# Fitting a minibinder to a PIN domain surface

A surface that mixes greasy side chains, charged groups and exposed backbone poses a chemical problem. A binder must cover the apolar parts while replacing the hydrogen bonds that polar groups lose when water is displaced. Here that surface belongs to a PIN domain-containing protein from the Microgenomates group, and the binder is a helical protein of 80 residues.

Target sequence: MDRVVLDTDTLIDYSKGYAPWIDTAMQTGSIRPVLPTIVIAEFFASKTLDDPYEIEVADRTFALFDRQDLTEPIAKTLGGLLRHKTYPVGAGTADLIIAATALSLQAPLATRNTAHFRSIPGLAFFPKVLP

Starting binder: MKVNLSREEVRKLVRRFYSEKFGPIPEELEEIYTNILKDALKEGNPDALPEIIAKHGYSPSYLYAAATMYHKIIKEMEKQ

Here is the predicted structure of the unmutated complex.
């Protein structure tokens, strides 16, 4: 069972019913989704989460996945990206934390926007994107 | 609160509330959420949603939107 890091758009798609492939892949034992806690922060930034009931249901959704905090090893990986400027121009802080999480865990990133992340050395994608 | 609506009444509510929150609903998802919500509204218990979804053989990914729409539908019915 291979770990796969989810980005914010992937979690949003999952919440809309657009990504049932995640559940299929978990049930067949092919992947173990990992949710960086910065992704939770971005999901909670949504204005549609003002209702306490919707917050409760969001929490149930997060509980389906292994959550990954910004640990010291991941922070060091992020520091390396920042020091060497090995990231796309205009990349936001959350994107860099998500990428650093995937790199530090040696796990691919599930994202709709592989082109956005492709310049980051060593970052793999799920499903695998051929060069 | 138990709500016994026709399938077409539920479909219209699904189309409306999904679109208001998430944008246009694909036809396949409209059918899936209509099935889920018809059963959930008839039972009148949102805690039954995971079991109802599983009973249909549907993905757990449908829980968040189904629960959100259930909540909005119940609030709409309470205004009446």
């Amino acid at each position: 069972m291979d770990r796969v890091v989810l980005d914010t758009d992937t979690l949003i798609d999952y919440s809309k019913g657009y990504a049932p492939w995640i559940d299929t892949a978990m049930q067949t034992g092919s992947i173990r989704p990992v949710l960086p806690t910065i992704v939770i922060a971005e999901f909670f930034a949504s204005k549609t989460l003002d209702d306490p009931y919707e917050i409760e249901v969001a929490d149930r959704t997060f509980a389906l996945f292994d959550r990954q905090d910004l640990t010291e090893p991941i922070a060091k990986t992020l520091g390396g990206l920042l020091r060497h400027k090995t990231y796309p121009v205009g990349a936001g802080t959350a994107d860099l934390i998500i990428a650093a999480t995937a790199l530090s865990l040696q796990a691919p990133l599930a994202t709709r926007n592989t082109a956005h992340f492709r310049s980051i050395p060593g970052l793999a994608f799920f499903p695998k994107v051929l060069p | 609160m138990k709500v016994n609506l026709s399938r077409e009444e539920v479909r219209k509510l699904v189309r409306r509330f999904y679109s208001e929150k998430f944008g246009p609903i694909p036809e396949e998802l409209e059918e899936i959420y209509t099935n889920i919500l018809k059963d959930a509204l008839k039972e009148g218990n949102p805690d039954a949603l995971p079991e109802i979804i599983a009973k249909h053989g549907y993905s757990p990914s449908y829980l968040y939107a189904a629960a959100t729409m259930y909540h909005k539908i119940i609030k709409e019915m309470e205004k009446q």

All structures here are computed, and each verdict on binding comes from assessing a modelled interface rather than from an experiment. Every mutant is compared with the parent sequence, the best binder so far.

## Helix 4 and its neighbours

In the starting binder, helix 4 runs from the target's Asp23 to its Asp51, while helices 1 and 2 meet the stretch from Lys16 to Tyr18.

Y64R/A67S is predicted to be severely damaging. The binder's Tyr64, in helix 4, packs against the target's Ser15, Phe43, Val57 and Ala58. Arginine hydrogen bonds to Ser15 but loses Ala58, and its charge may suit this largely apolar patch poorly. Ser67 keeps alanine's contacts with the target's Tyr53 and Val57.

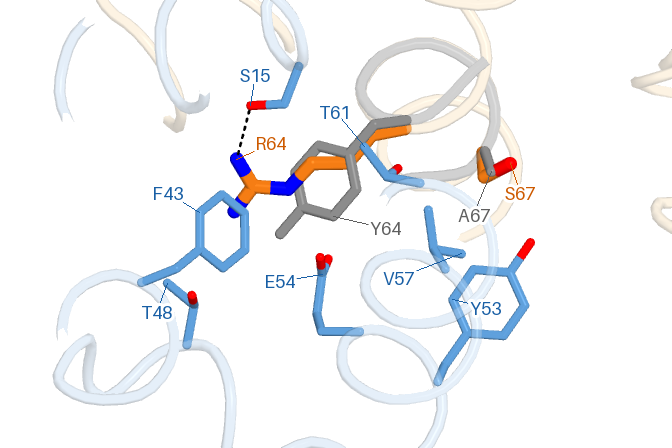
Y64R/A67S near the target's Ser15, Phe43, Tyr53 and Val57, with old side chains gray, new ones orange and target residues blue. The close-ups each come from a single predicted structure, whose polar contacts are dashed; the text follows the consensus of the predictions, so the two can differ.

With Y64L/A67Y, predicted affinity is much lower. Leu64 is apolar yet also fails to reach the target's Ala58, and the bulky Tyr67 finds no new partner. As in the previous mutant, the binder's His71 loses its hydrogen bond to the target's Asp51. Hydrophobicity alone seems insufficient here.

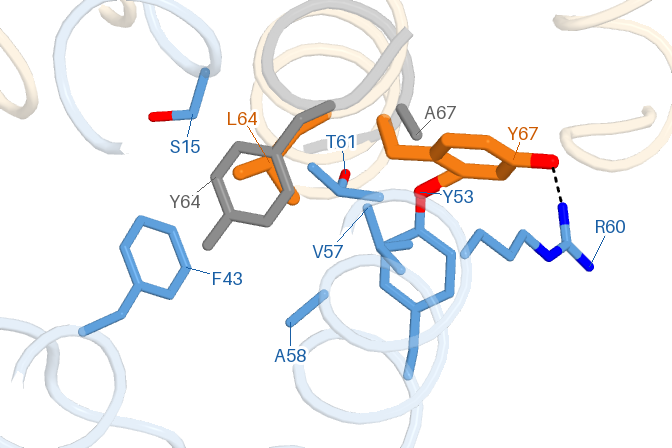
Y64L/A67Y beside the target's Phe43, Tyr53, Val57 and Ala58.

L29M/Y62W/H71R underperforms in silico. Met29 in helix 2 still touches the target's Gly17 and Tyr18, Trp62 still covers Gly17, and Arg71 turns the hydrogen bond with Asp51 into a salt bridge. These contacts do not explain the decline.

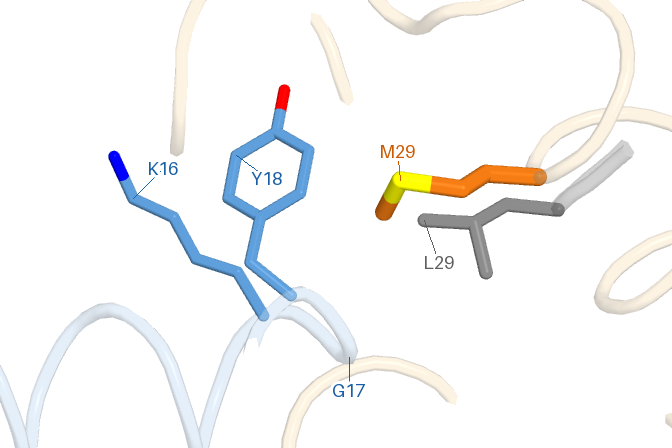
L29M next to the target's Lys16, Gly17 and Tyr18.

S59P/S61A/H71Q is expected to be a stronger binder and becomes the parent sequence. Pro59, in the loop before helix 4, packs on the target's Asp23 where serine made a hydrogen bond. Ala61 keeps serine's contacts with the target's Tyr14 and Asp23, adding packing on Pro20 and a backbone hydrogen bond to Tyr14. Gln71 stays on Tyr53 but lacks the bond to Asp51 in this model. A snugger start to the helix may help, though no mutation is tested alone.

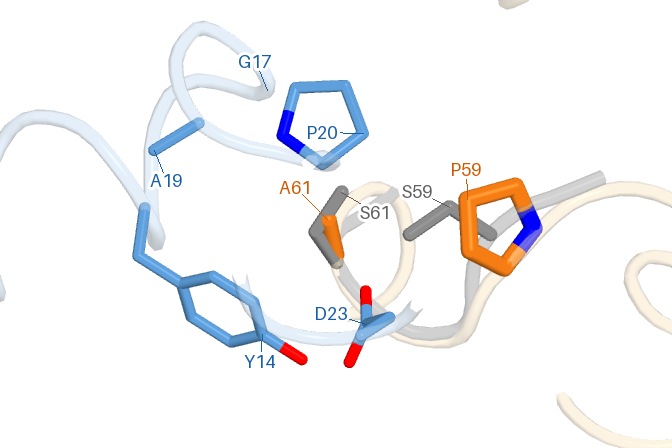
S59P and S61A beside the target's Tyr14, Pro20 and Asp23.

A61V/Y64R is predicted to diminish binding sharply. The mutant cannot be placed on the target with confidence, so its contacts are unknown. Branched valine may crowd the space that alanine fits, while arginine again displaces the aromatic ring.

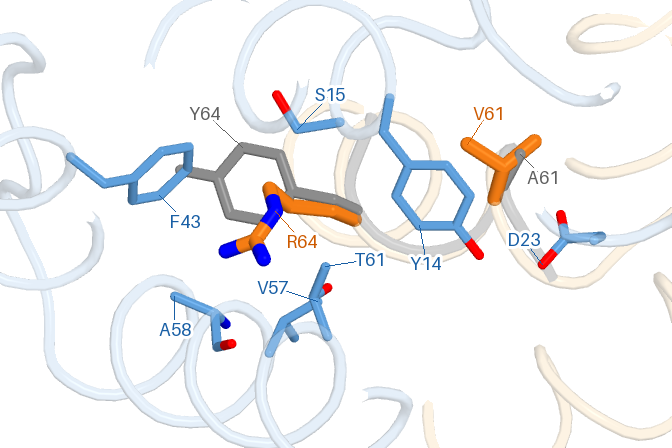
A61V/Y64R laid onto the parent's pose, near the target's Tyr14, Asp23, Phe43 and Val57.

## The central contacts and the flanking loops

F22A/P50D/Y64F underperforms by a wide margin in silico. Phe64 keeps all of tyrosine's packing partners and adds the target's Leu49, while Asp50 in helix 3 gains a salt bridge to Arg60. In helix 1, Ala22 offers the target's Lys16 less surface, and the binder's Lys21 loses its salt bridge to Glu54. The cost could lie in helix 1 or in the missing tyrosine hydroxyl.

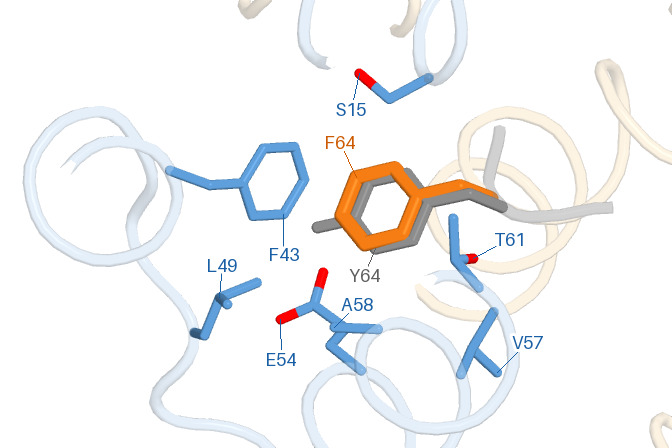
Y64F among the target's Ser15, Phe43, Leu49, Val57 and Ala58.

Predicted affinity falls steeply with P26E/P46L/A65S. Glu26 and Leu46 retain the prolines' contacts with the target's Tyr18 and Tyr53, respectively. Ala65 in helix 4 makes a backbone-to-backbone hydrogen bond with the target's Ser15, and Ser65 still bonds to that backbone. The contacts reveal little, but losing two prolines may loosen the binder.

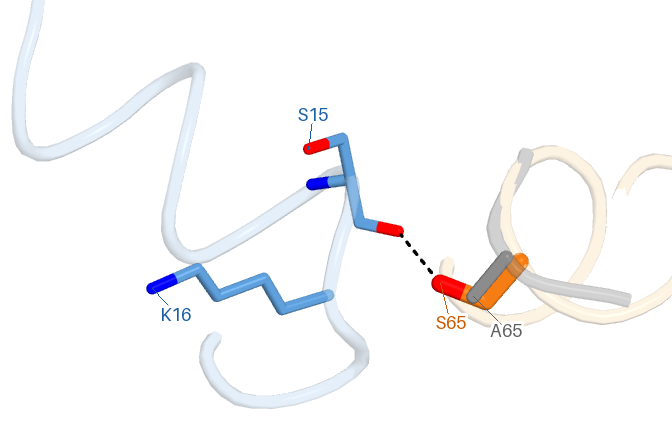
A65S facing the target's Ser15 and Lys16.

P24V/A61Q is expected to be a far weaker binder. Loop position 24 only grazes the target's Tyr18 with either residue. Gln61 reaches Gly17 and the backbone of Ala19 on the target, but loses the backbone hydrogen bond to Tyr14. Extra contacts may not repay forcing a long side chain into a small space.

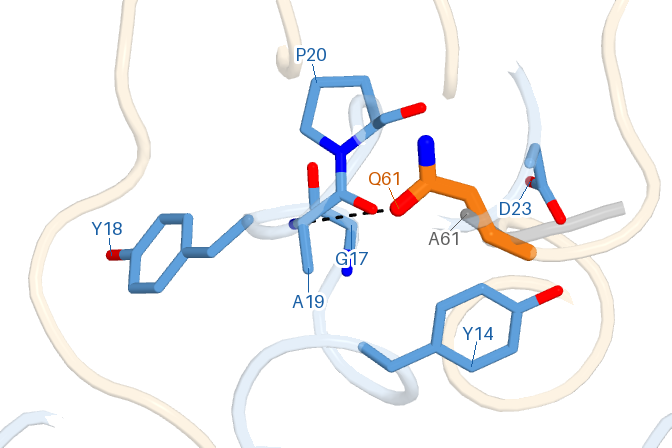
A61Q against the target's Tyr14, Gly17, Ala19, Pro20 and Asp23.

For L63G/A67E, predicted affinity is lower. Glycine gives up leucine's packing on the target's Arg60 and probably destabilizes helix 4. Glu67 forms a salt bridge with that arginine but loses the target's Tyr53, so the exchange of packing for charge appears a poor one.

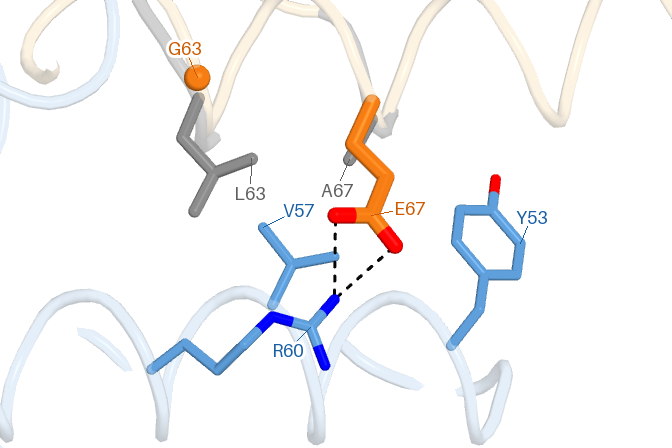
L63G/A67E near the target's Tyr53, Val57 and Arg60.

## Helix 1

Y18T/F22G is predicted to be highly damaging. The binder's Tyr18 hydrogen bonds to the backbone of the target's Lys16, and its Phe22 packs on the same residue. Neither replacement holds a steady contact. The binder's Lys21 also loses its salt bridge, and Pro60 and Ala61 lose contacts, suggesting that these rings help seat the wider interface.

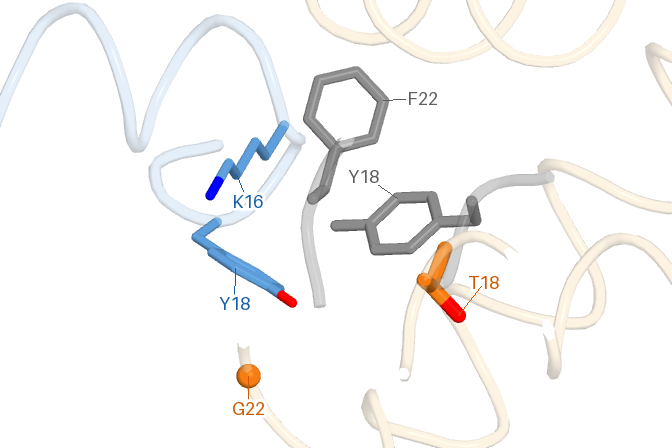
Y18T/F22G opposite the target's Lys16 and Tyr18.

K21R/T68I outperforms the parent sequence in silico and replaces it. Arg21 keeps the salt bridge to the target's Glu54, and both packs on and hydrogen bonds to Thr48, where lysine bonded only to the backbone. Ile68 in helix 4 rests on Glu54, which threonine scarcely touches in the parent. The binder's Ala67 gains a backbone hydrogen bond to Tyr53, while its Lys75 loses a salt bridge to Asp51. Fuller coverage around Glu54 plausibly outweighs that loss.

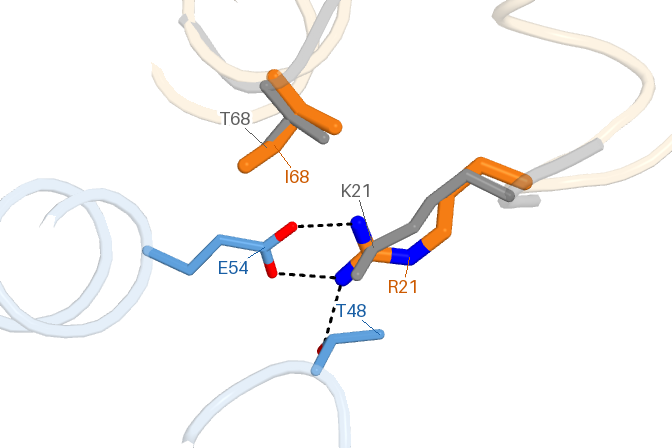
K21R/T68I beside the target's Thr48 and Glu54.

## Where helices 3 and 4 meet the target

P46E/A61E has much lower predicted affinity. Glu46 in helix 3 engages the target's Tyr53 and Arg60, which proline only brushes. Glu61 hydrogen bonds to the target's backbone at Tyr18 and Ala19, but loses the backbone bond to Tyr14 and brings negative charge close to Asp23. The binder's Ala65 also loses its bond to Ser15. Crowding at 61, now with charge repulsion, is a likely contributor.

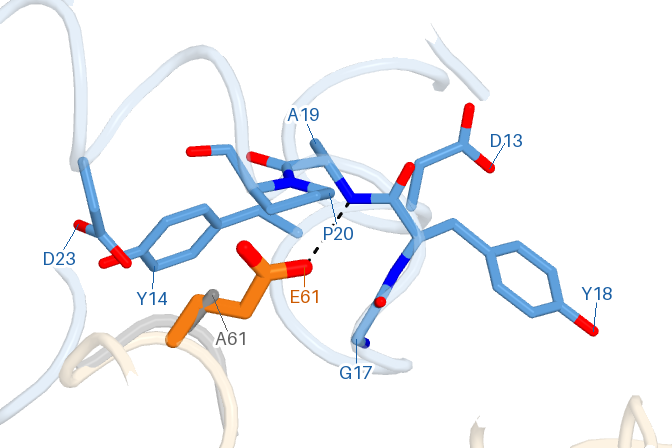
A61E among the target's Tyr14, Tyr18, Ala19, Pro20 and Asp23.

D47E/L63Y is predicted to boost binding and is carried forward. Glu47 in helix 3 keeps aspartate's salt bridge to the target's Arg60 and remains near the like-charged Glu56. Tyr63 extends leucine's packing on Arg60 to include Val57, as a broad ring can.

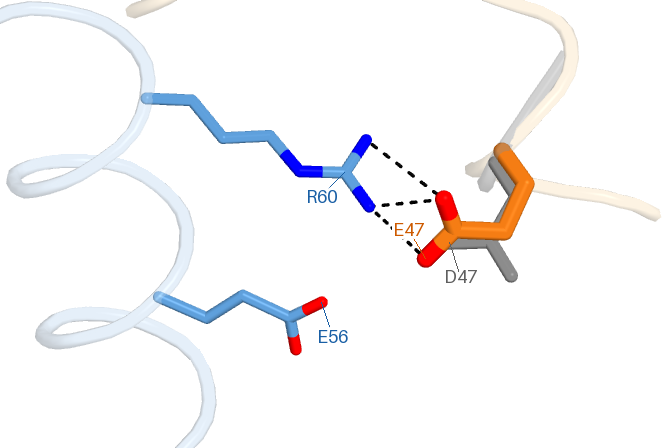
D47E near the target's Glu56 and Arg60.

A67P/Y70F is expected to bind far more weakly. Pro67 still contacts the target's Tyr53 and Val57, and Phe70 loses only a glancing touch on Tyr53. However, the binder's Tyr63 leaves Val57 and Arg60, and its Ala65 loses the bond to Ser15. Proline lacks a backbone NH and probably distorts helix 4.

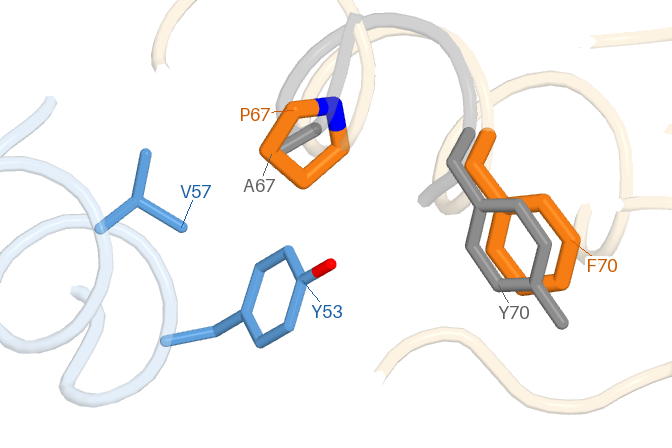
A67P/Y70F alongside the target's Tyr53 and Val57.

Y18N/E47L/A65L is predicted to diminish binding greatly. Asn18 no longer holds the target's Lys16, Leu47 cannot form the salt bridge to Arg60, and Leu65 loses the backbone bond to Ser15. Each mutation removes a polar link, so their shares cannot be separated.

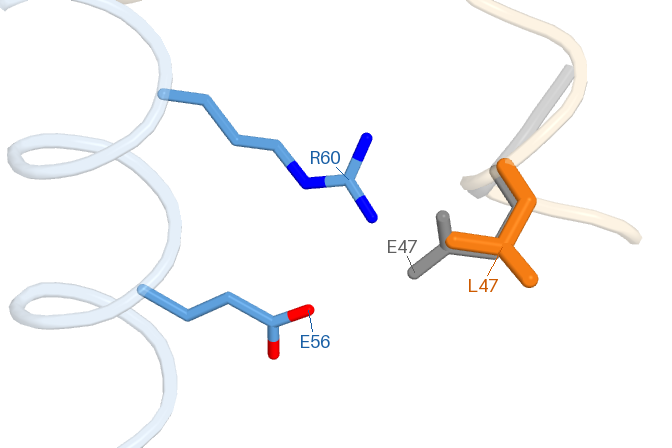
E47L near the target's Glu56 and Arg60.

E47D/Y70M is predicted to be tolerated, with essentially no change, and the parent sequence stays. Asp47 preserves the salt bridge to the target's Arg60, while Met70 makes no steady contact. Either acid seems to serve, which hints that Tyr63 supplied the earlier gain.

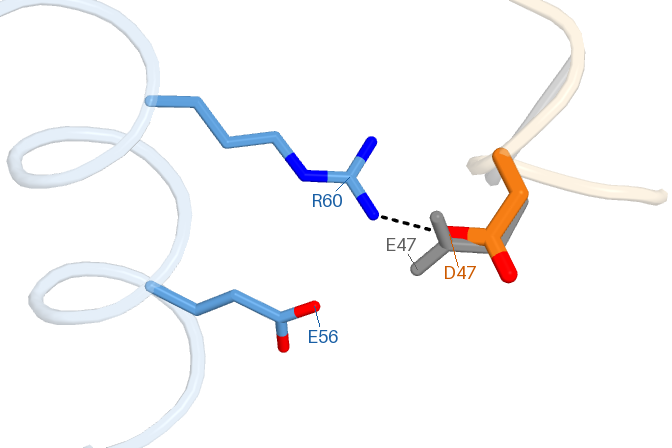
E47D beside the target's Glu56 and Arg60.

## What this surface asks of a binder

The best design carries K21R/D47E/S59P/S61A/L63Y/T68I/H71Q. Its predicted affinity is much higher than that of the starting binder, and its interface is modelled with confidence, including a hydrogen bond from its Gln71 to the target's Asp51.

Final binder: MKVNLSREEVRKLVRRFYSERFGPIPEELEEIYTNILKDALKEGNPEALPEIIAKHGYPPAYYYAAAIMYQKIIKEMEKQ

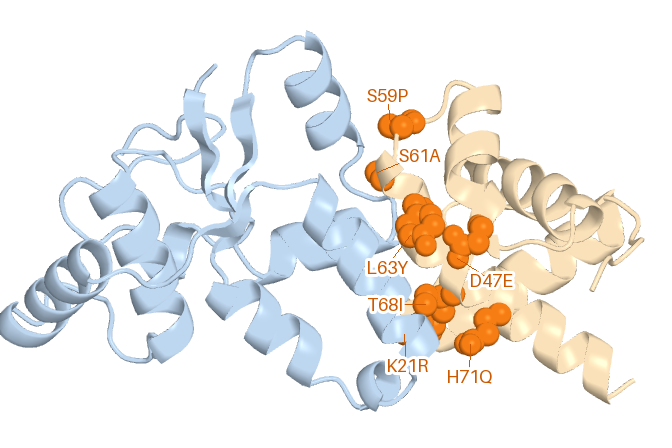
The final complex, with the target pale blue, the binder pale orange and side chains that differ from the start as orange spheres.

Since mutations come in groups, the lessons for individual positions are inferences. The predictions favor an intact helix 4, with Tyr64 on the target's Ser15, Phe43, Val57 and Ala58, and with alanines at 61, 65 and 67, where the binder's backbone hydrogen bonds to the target. Around this centre they favor Pro59 against the target's Asp23, Tyr63 over Val57 and Arg60, Ile68 on Glu54 and Gln71 beside Tyr53.

On the flanks, they favor the binder's aromatic Tyr18 and Phe22 against the target's Lys16, arginine at 21 toward Thr48 and Glu54, and an acid at 47 facing Arg60. They argue against larger side chains at 61, 65 and 67, replacing Tyr64, shrinking the helix 1 aromatics, putting glycine or proline in the middle of helix 4, and trading close packing for an extra salt bridge.